Scientist: The target is a DUF4936 domain-containing protein from Betaproteobacteria, possibly just one domain of it. The site lies mostly on its strands and mixes aromatic and charged side chains.

The target sequence is: MPADDSSLKHYFIYYRIRDGVDVDDAHASVRNMQLALGKMTGVVGRLFVRDHEDTTWMEVYDGVADTGAFEQALREGVGQHGLEGIIQPGSARHMECFVECV

The starting minibinder, of 94 residues, is: MKRRKKRITIEFRSLNDLFDRLEELFPEDLQFLIFSAFFFYRRTGRGPRMEREDRSLRLERNPDPGRNPYDATLRIFSEDGDEVVEEIILILLD

Structure prediction before any mutation:
């Protein structure tokens, strides 16, 4: 039976970068985590920033089949790459998971 | 809840503008939820849905844009999932 693409999960992680963070270093840290995550899970991550305001970042991970394994790998990657440390005080990495409407 | 569903229309000129409007209208968790749902739709042309223990959401594109001048409708459902409690009409201005 062919896979149903509409059952795949799509992850969006949104957060704000703290003042005083070196943006280039933070960007590299996120991209390095995404590269490692992609090698481990096969899921390619993308990173978006708001135009004209560079403190709002969004990570996107499309087409996830094994959500438990992916979420665990993501959690571990966030810790290993220190990504909690770039977040604005009082904010967090907000995660939402969607499937598409059929 | 016995009130009629709430309907909000958001007109915006860009994704940045959309987010600015959401910051005026909603708590942070709803801002992010609505924005990421519309962002998904803009990237893929398909409406996302999400169901959590305490709420569910669906975004559907306008099925007849020549007849109705909006881009998408986002609906947030009651806890039992039977009723739409909030409806957000999204209009990207040229």
């Amino acid at each position: 039976m062919p896979a149903d693409d509409s059952s795949l999960k799509h992850y969006f992680i949104y957060y704000r970068i703290r003042d005083g963070v070196d943006v280039d270093d933070a960007h590299a840290s996120v991209r390095n985590m995404q590269l490692a995550l992609g090698k481990m899970t096969g899921v390619v991550g993308r990173l978006f920033v708001r135009d004209h305001e560079d403190t709002t970042w969004m990570e996107v991970y499309d087409g996830v089949a094994d959500t438990g394994a992916f979420e665990q790998a993501l959690r571990e990657g966030v810790g290993q790459h220190g990504l909690e440390g770039i977040i604005q005080p009082g904010s967090a990495r907000h995660m939402e998971c969607f499937v598409e409407c059929v | 809840m016995k009130r009629r569903k709430k309907r909000i229309t958001i007109e915006f000129r860009s994704l940045n503008d959309l987010f600015d409007r959401l910051e005026e209208l909603f708590p942070e968790d709803l801002q992010f939820l609505i924005f990421s749902a519309f962002f998904f739709y803009r990237r893929t042309g398909r409406g996302p849905r999400m169901e959590r223990e305490d709420r569910s959401l669906r975004l559907e594109r306008n099925p007849d844009p020549g007849r109705n001048p909006y881009d998408a409708t986002l609906r947030i459902f009651s806890e039992d999932g039977d009723e739409v409690v909030e409806e957000i009409i999204l209009i990207l201005l040229d």

Colleague: All structures and binding outcomes here are computed, not measured. The binder's first helix meets target Arg50, its second lies across target Phe12, Tyr14 and Phe98, and the following loop pairs with the backbone of target Val99 and Cys101. Each variant is compared with the parent, the best design so far.

Scientist: What happens with E28K, R43E and R46M?

Colleague: The variant is predicted to bind worse. It has no reliable docked structure, so the cause is an inference: it gives up the acid that bonds to target His94 and the arginines that pair with target Asp62 and Glu100.

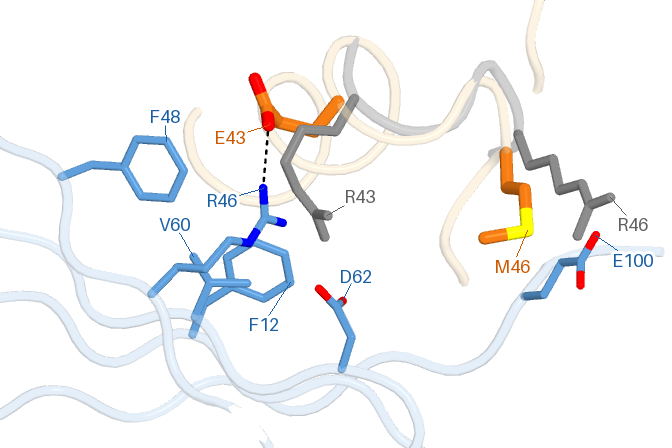
R43E and R46M near target Asp62 and Glu100, with old side chains gray, new ones orange and target residues blue. Here and below, any dashes link polar atoms that lie close in one sampled model; a bond that most other predictions lack is treated as absent in the text.

Scientist: And F19W, F40H and E79P?

Colleague: The score is about level, so the parent stays. Binder Trp19, in the first helix, adds contact with target Thr56, and binder His40 hydrogen-bonds to target Glu100, without evident benefit. Binder position 79 stays off the interface.

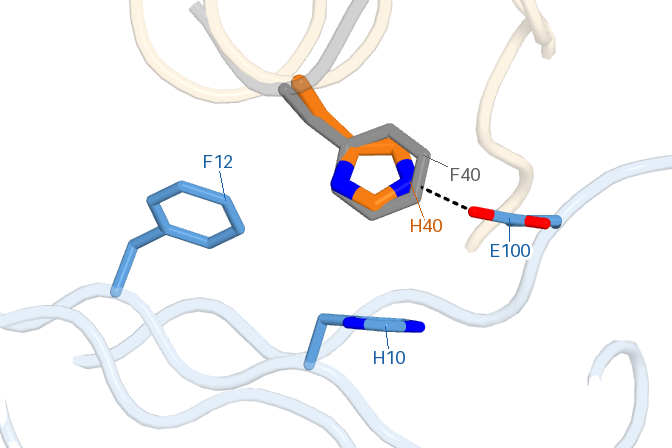
F40H beside target His10, Phe12 and Glu100.

Scientist: What about N16E, S36F and P48W?

Colleague: These are expected to reduce affinity, and the binder's placement becomes uncertain. Binder Ser36 and Pro48 sit against target Phe98 in the parent, where large rings may not fit. Binder Asn16's hydrogen bonds to target Arg50 may also suffer.

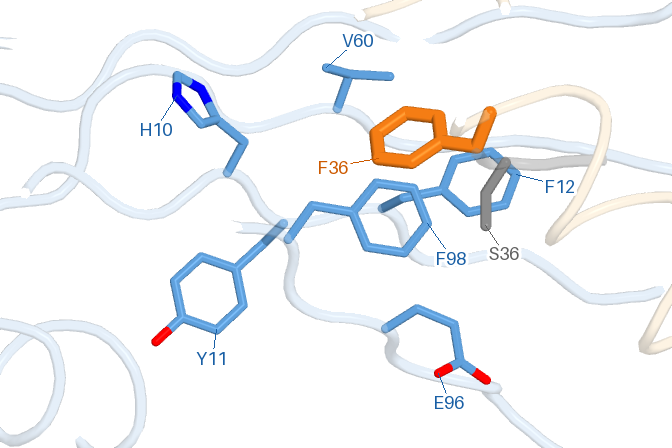
S36F near target Phe12 and Phe98.

Scientist: How do F32Y, L33A and P48L fare?

Colleague: This variant is predicted to bind far better and becomes the parent. In the second helix, binder Tyr32 gains contact with target His94, and both it and binder Ser36 gain backbone hydrogen bonds with target Tyr14. Binder Ala33 only grazes target Glu96 and Phe98, where leucine rests in the starting design. In the loop, binder Leu48 extends beyond proline's contact with target Phe98 to His10, Phe12 and Glu100. Better coverage of the aromatic surface plausibly helps, though no substitution earns sole credit.

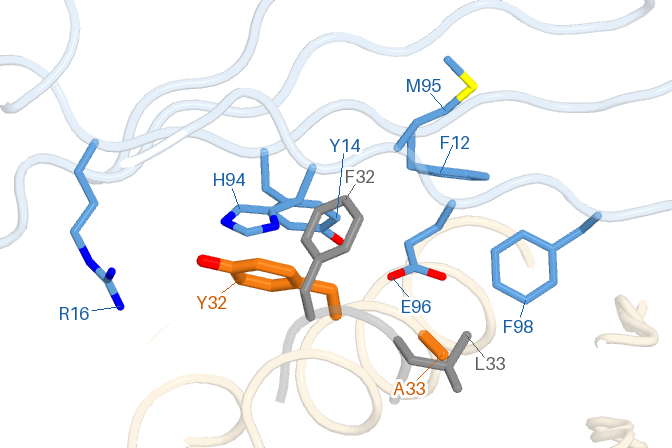
F32Y and L33A with target Tyr14, His94, Glu96 and Phe98.

Scientist: What comes of F35W, S36Y and R46Y?

Colleague: That is expected to be a weaker binder. Binder Tyr36 reaches target Asp62, but the pose shifts, perhaps to accommodate the larger rings. Binder Asn16 loses its hydrogen bonds to target Arg50, and binder Tyr46 cannot keep the salt bridge to target Glu100.

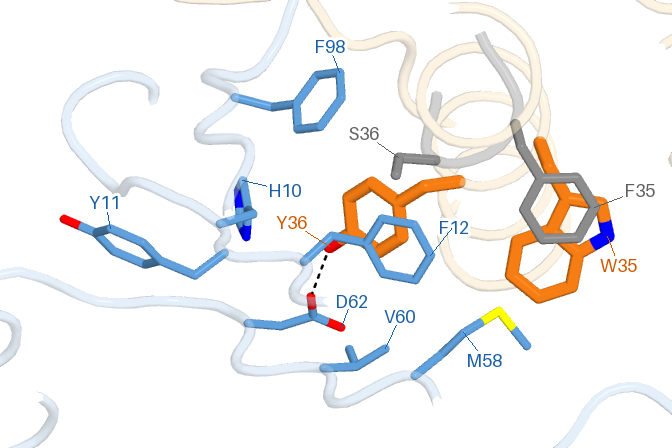
S36Y and F35W near target Phe12, Met58 and Asp62.

Scientist: And N16D, F40Y and F77Y?

Colleague: The variant is superior by the score and becomes the parent. Binder Asp16 turns a hydrogen bond with target Arg50 into a salt bridge. Binder Tyr40 keeps its ring against target His10 and Phe12 while adding a hydrogen bond to Glu100. Either could help; binder Tyr77 has no lasting target contact.

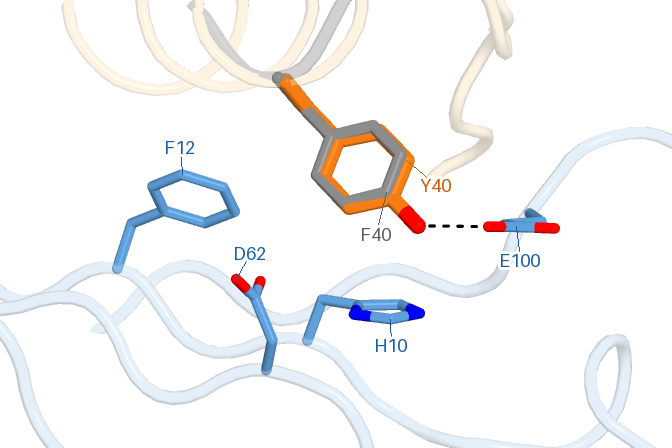
F40Y with target His10, Phe12 and Glu100.

Scientist: What do D16N, Y32F and G66D do?

Colleague: They are expected to reduce affinity. Binder Asn16 only brushes target Arg50, and binder Phe32 loses target His94, Glu96 and the hydrogen bond with Tyr14. Either loss could matter, while binder position 66 lies off the interface.

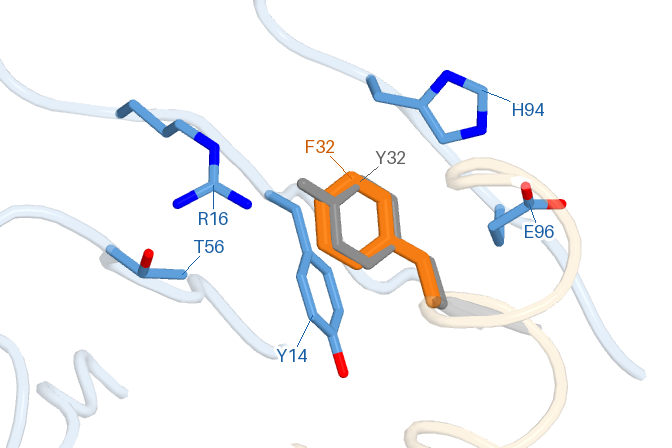
Y32F near target Tyr14, His94 and Glu96.

Scientist: How about A37G, Y40R and R46T?

Colleague: This variant is predicted to bind far worse, with no dependable pose. It removes the binder's ring on target His10 and Phe12 and its salt bridge to target Glu100. Glycine may also loosen the second helix.

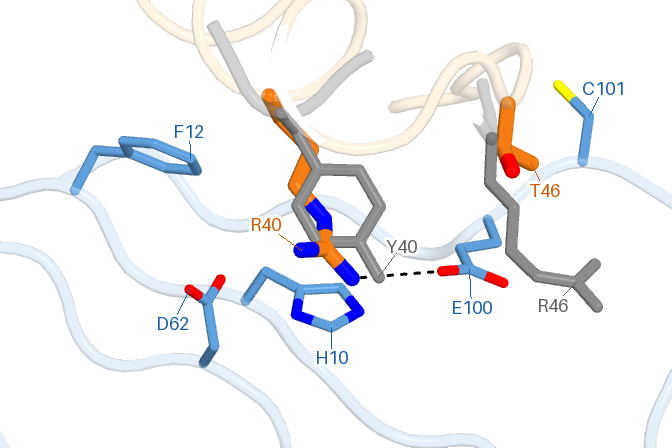
Y40R and R46T near target His10, Phe12 and Glu100.

Scientist: And F35W, F39V, G47D and R52G?

Colleague: The result is far inferior by the score, again without a trustworthy pose. The parent's Phe35 and Phe39 both cover target Met58, so resizing them may spoil the fit. Aspartate might also strain the loop where binder Gly47 bonds to the backbone of target Cys101.

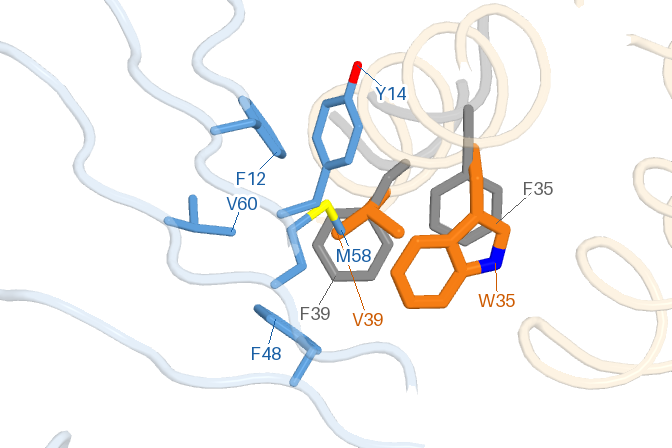
F39V and F35W near target Tyr14, Phe48 and Met58.

Scientist: What about F19W, Y32F and L48I?

Colleague: It is expected to be a much weaker binder. Binder Trp19 keeps the same partners. Binder Phe32 spreads onto target Phe12 and Met58, but the backbone hydrogen bonds with target Tyr14 disappear, and binder Ile48 loses target Phe12. Broader packing apparently cannot replace those interactions.

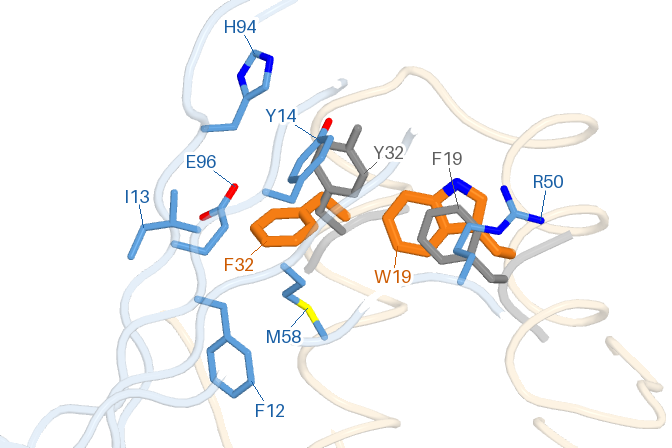
Y32F and F19W with target Phe12, Tyr14 and Arg50.

Scientist: What follows from S36A, R43D and M50S?

Colleague: The variant is predicted to bind worse. Binder Ala36 keeps serine's packing but loses its hydrogen bonds to target Tyr14. Binder Asp43 pairs with target Arg46, yet now faces a like charge in target Asp62. Either change could hurt, while binder Ser50 still touches target Phe98.

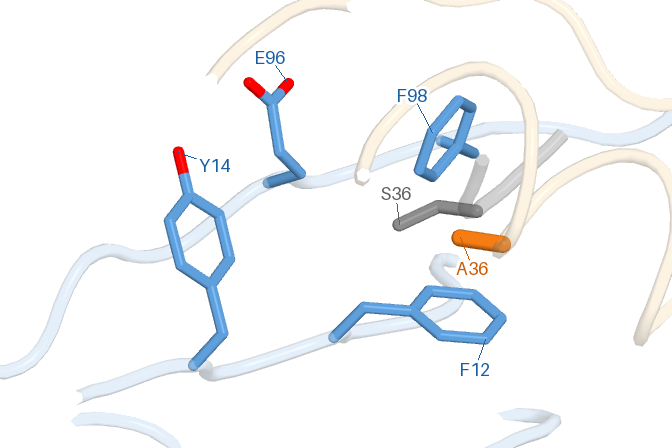
S36A beside target Phe12, Tyr14 and Phe98.

Scientist: And Y32F, A33D, S36A and S56E?

Colleague: These are expected to reduce affinity sharply. Binder positions 32 and 36 both lose their hydrogen bonds with target Tyr14, and binder Asp33 probably repels nearby target Glu96. Binder Glu56 makes no consistent contact.

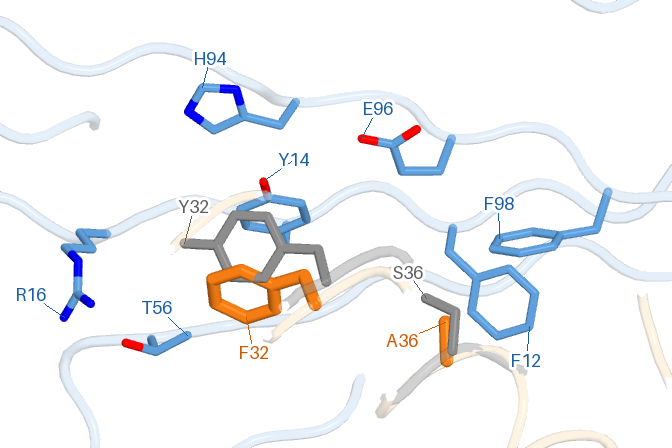
Y32F and S36A near target Phe12, Tyr14 and His94.

Scientist: How do D16N, Y32F and A33R compare?

Colleague: The variant is inferior by the score. Binder Arg33 gains a salt bridge to target Glu96, but binder Asn16 gives up the one to target Arg50, and the backbone hydrogen bonds with target Tyr14 go again. The new charge pair seems insufficient compensation.

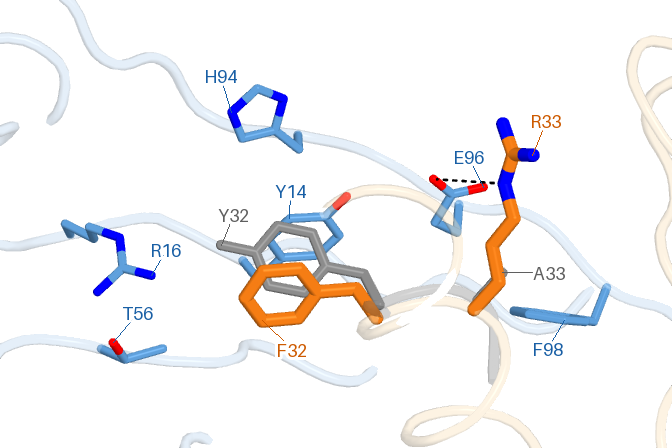
Y32F and A33R with target Tyr14 and Glu96.

Scientist: What about Y40F, L48S, R52P and L59I?

Colleague: That combination is predicted to bind far worse. Binder Phe40 loses the hydrogen bond to target Glu100, and neither it nor binder Ser48 reaches target Phe12. Uncovering that ring is a plausible cost. Binder positions 52 and 59 have little contact to lose, though proline could reshape the loop.

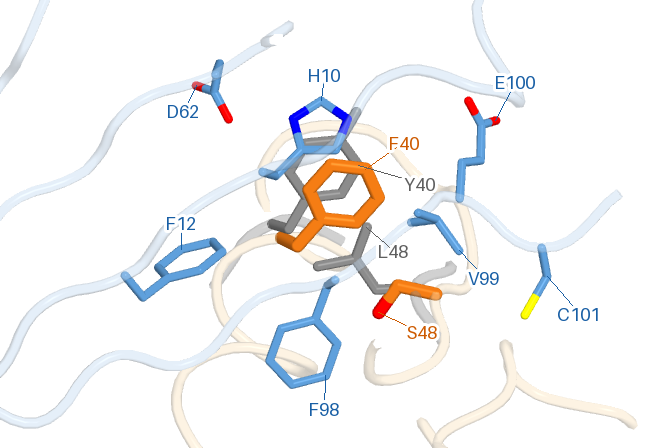
L48S and Y40F near target Phe12, Phe98 and Glu100.

Scientist: And D16N, R42Y, M50G and R61P?

Colleague: They are expected to enhance affinity, and this variant becomes the parent. The contacts don't explain why. Binder Asn16 trades the salt bridge with target Arg50 for a hydrogen bond, binder Gly50 gives up most contact with target Phe98, and binder Tyr42 and Pro61 have no steady target partners.

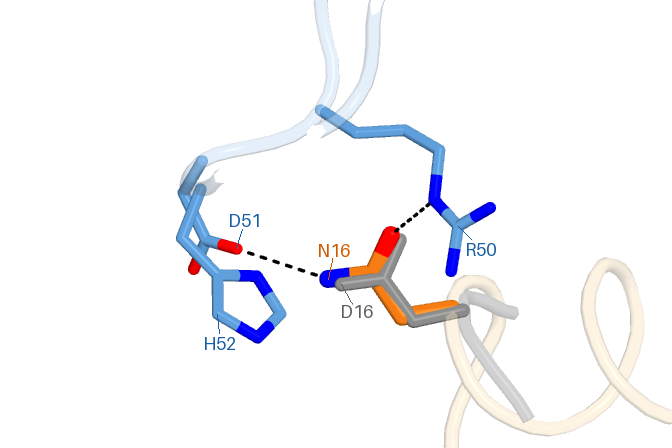
D16N beside target Arg50, Asp51 and His52.

Scientist: What happens with K2L, F19W and E79A?

Colleague: Predicted binding is essentially unchanged, so the parent stays. Binder Trp19 adds contact with target Tyr14 and a hydrogen bond to target Asp54, with no apparent gain. The other substitutions lie in loops off the interface.

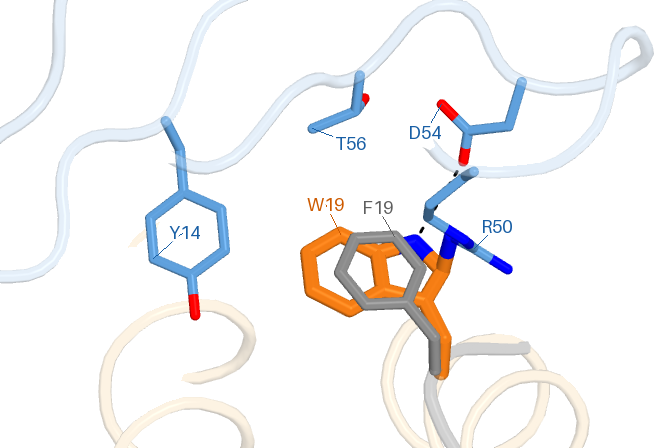
F19W with target Tyr14, Arg50, Asp54 and Thr56.

Scientist: Which design comes out best overall?

Colleague: The current parent, which is predicted to bind far better than the start. It carries F32Y, L33A, F40Y, R42Y, P48L, M50G, R61P and F77Y, with binder position 16 back to asparagine.

Its sequence is: MKRRKKRITIEFRSLNDLFDRLEELFPEDLQYAIFSAFFYYYRTGRGLRGEREDRSLRLEPNPDPGRNPYDATLRIYSEDGDEVVEEIILILLD

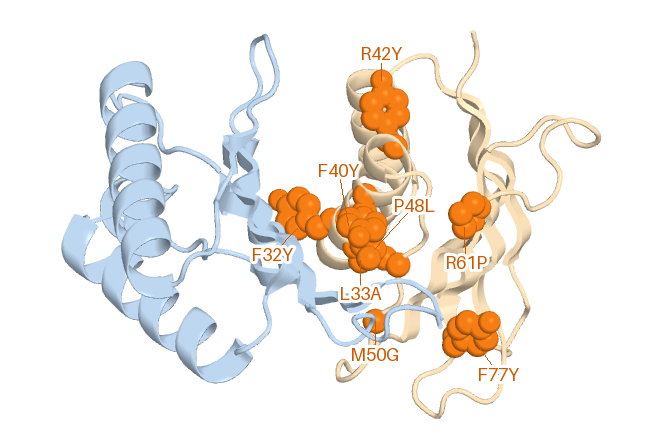
The final complex, with the target pale blue, the binder pale orange and side chains that differ from the start as orange spheres.

Scientist: So what does this target want from a binder?

Colleague: The predictions favor a helix that covers its aromatic surface while supplying hydrogen bonds, though grouped substitutions make each preference an inference. Binder Tyr32 and a small Ser36 engage target Tyr14, binder Phe35 and Phe39 cover target Met58, and binder Tyr40 and Leu48 cover target Phe12, with that tyrosine also bonding to target Glu100.

Around this core, they favor binder Arg43 and Arg46 opposite target Asp62 and Glu100, and a loop whose Gly47 and Arg49 pair with the target's backbone. Asparagine or aspartate at binder position 16 suits target Arg50, and tryptophan at binder position 19 offers no clear advantage over phenylalanine. On the binder, the predictions argue against phenylalanine at 32, bulky rings at 36, resized rings at 35 and 39, acids at 33 or 43, and replacing Leu48.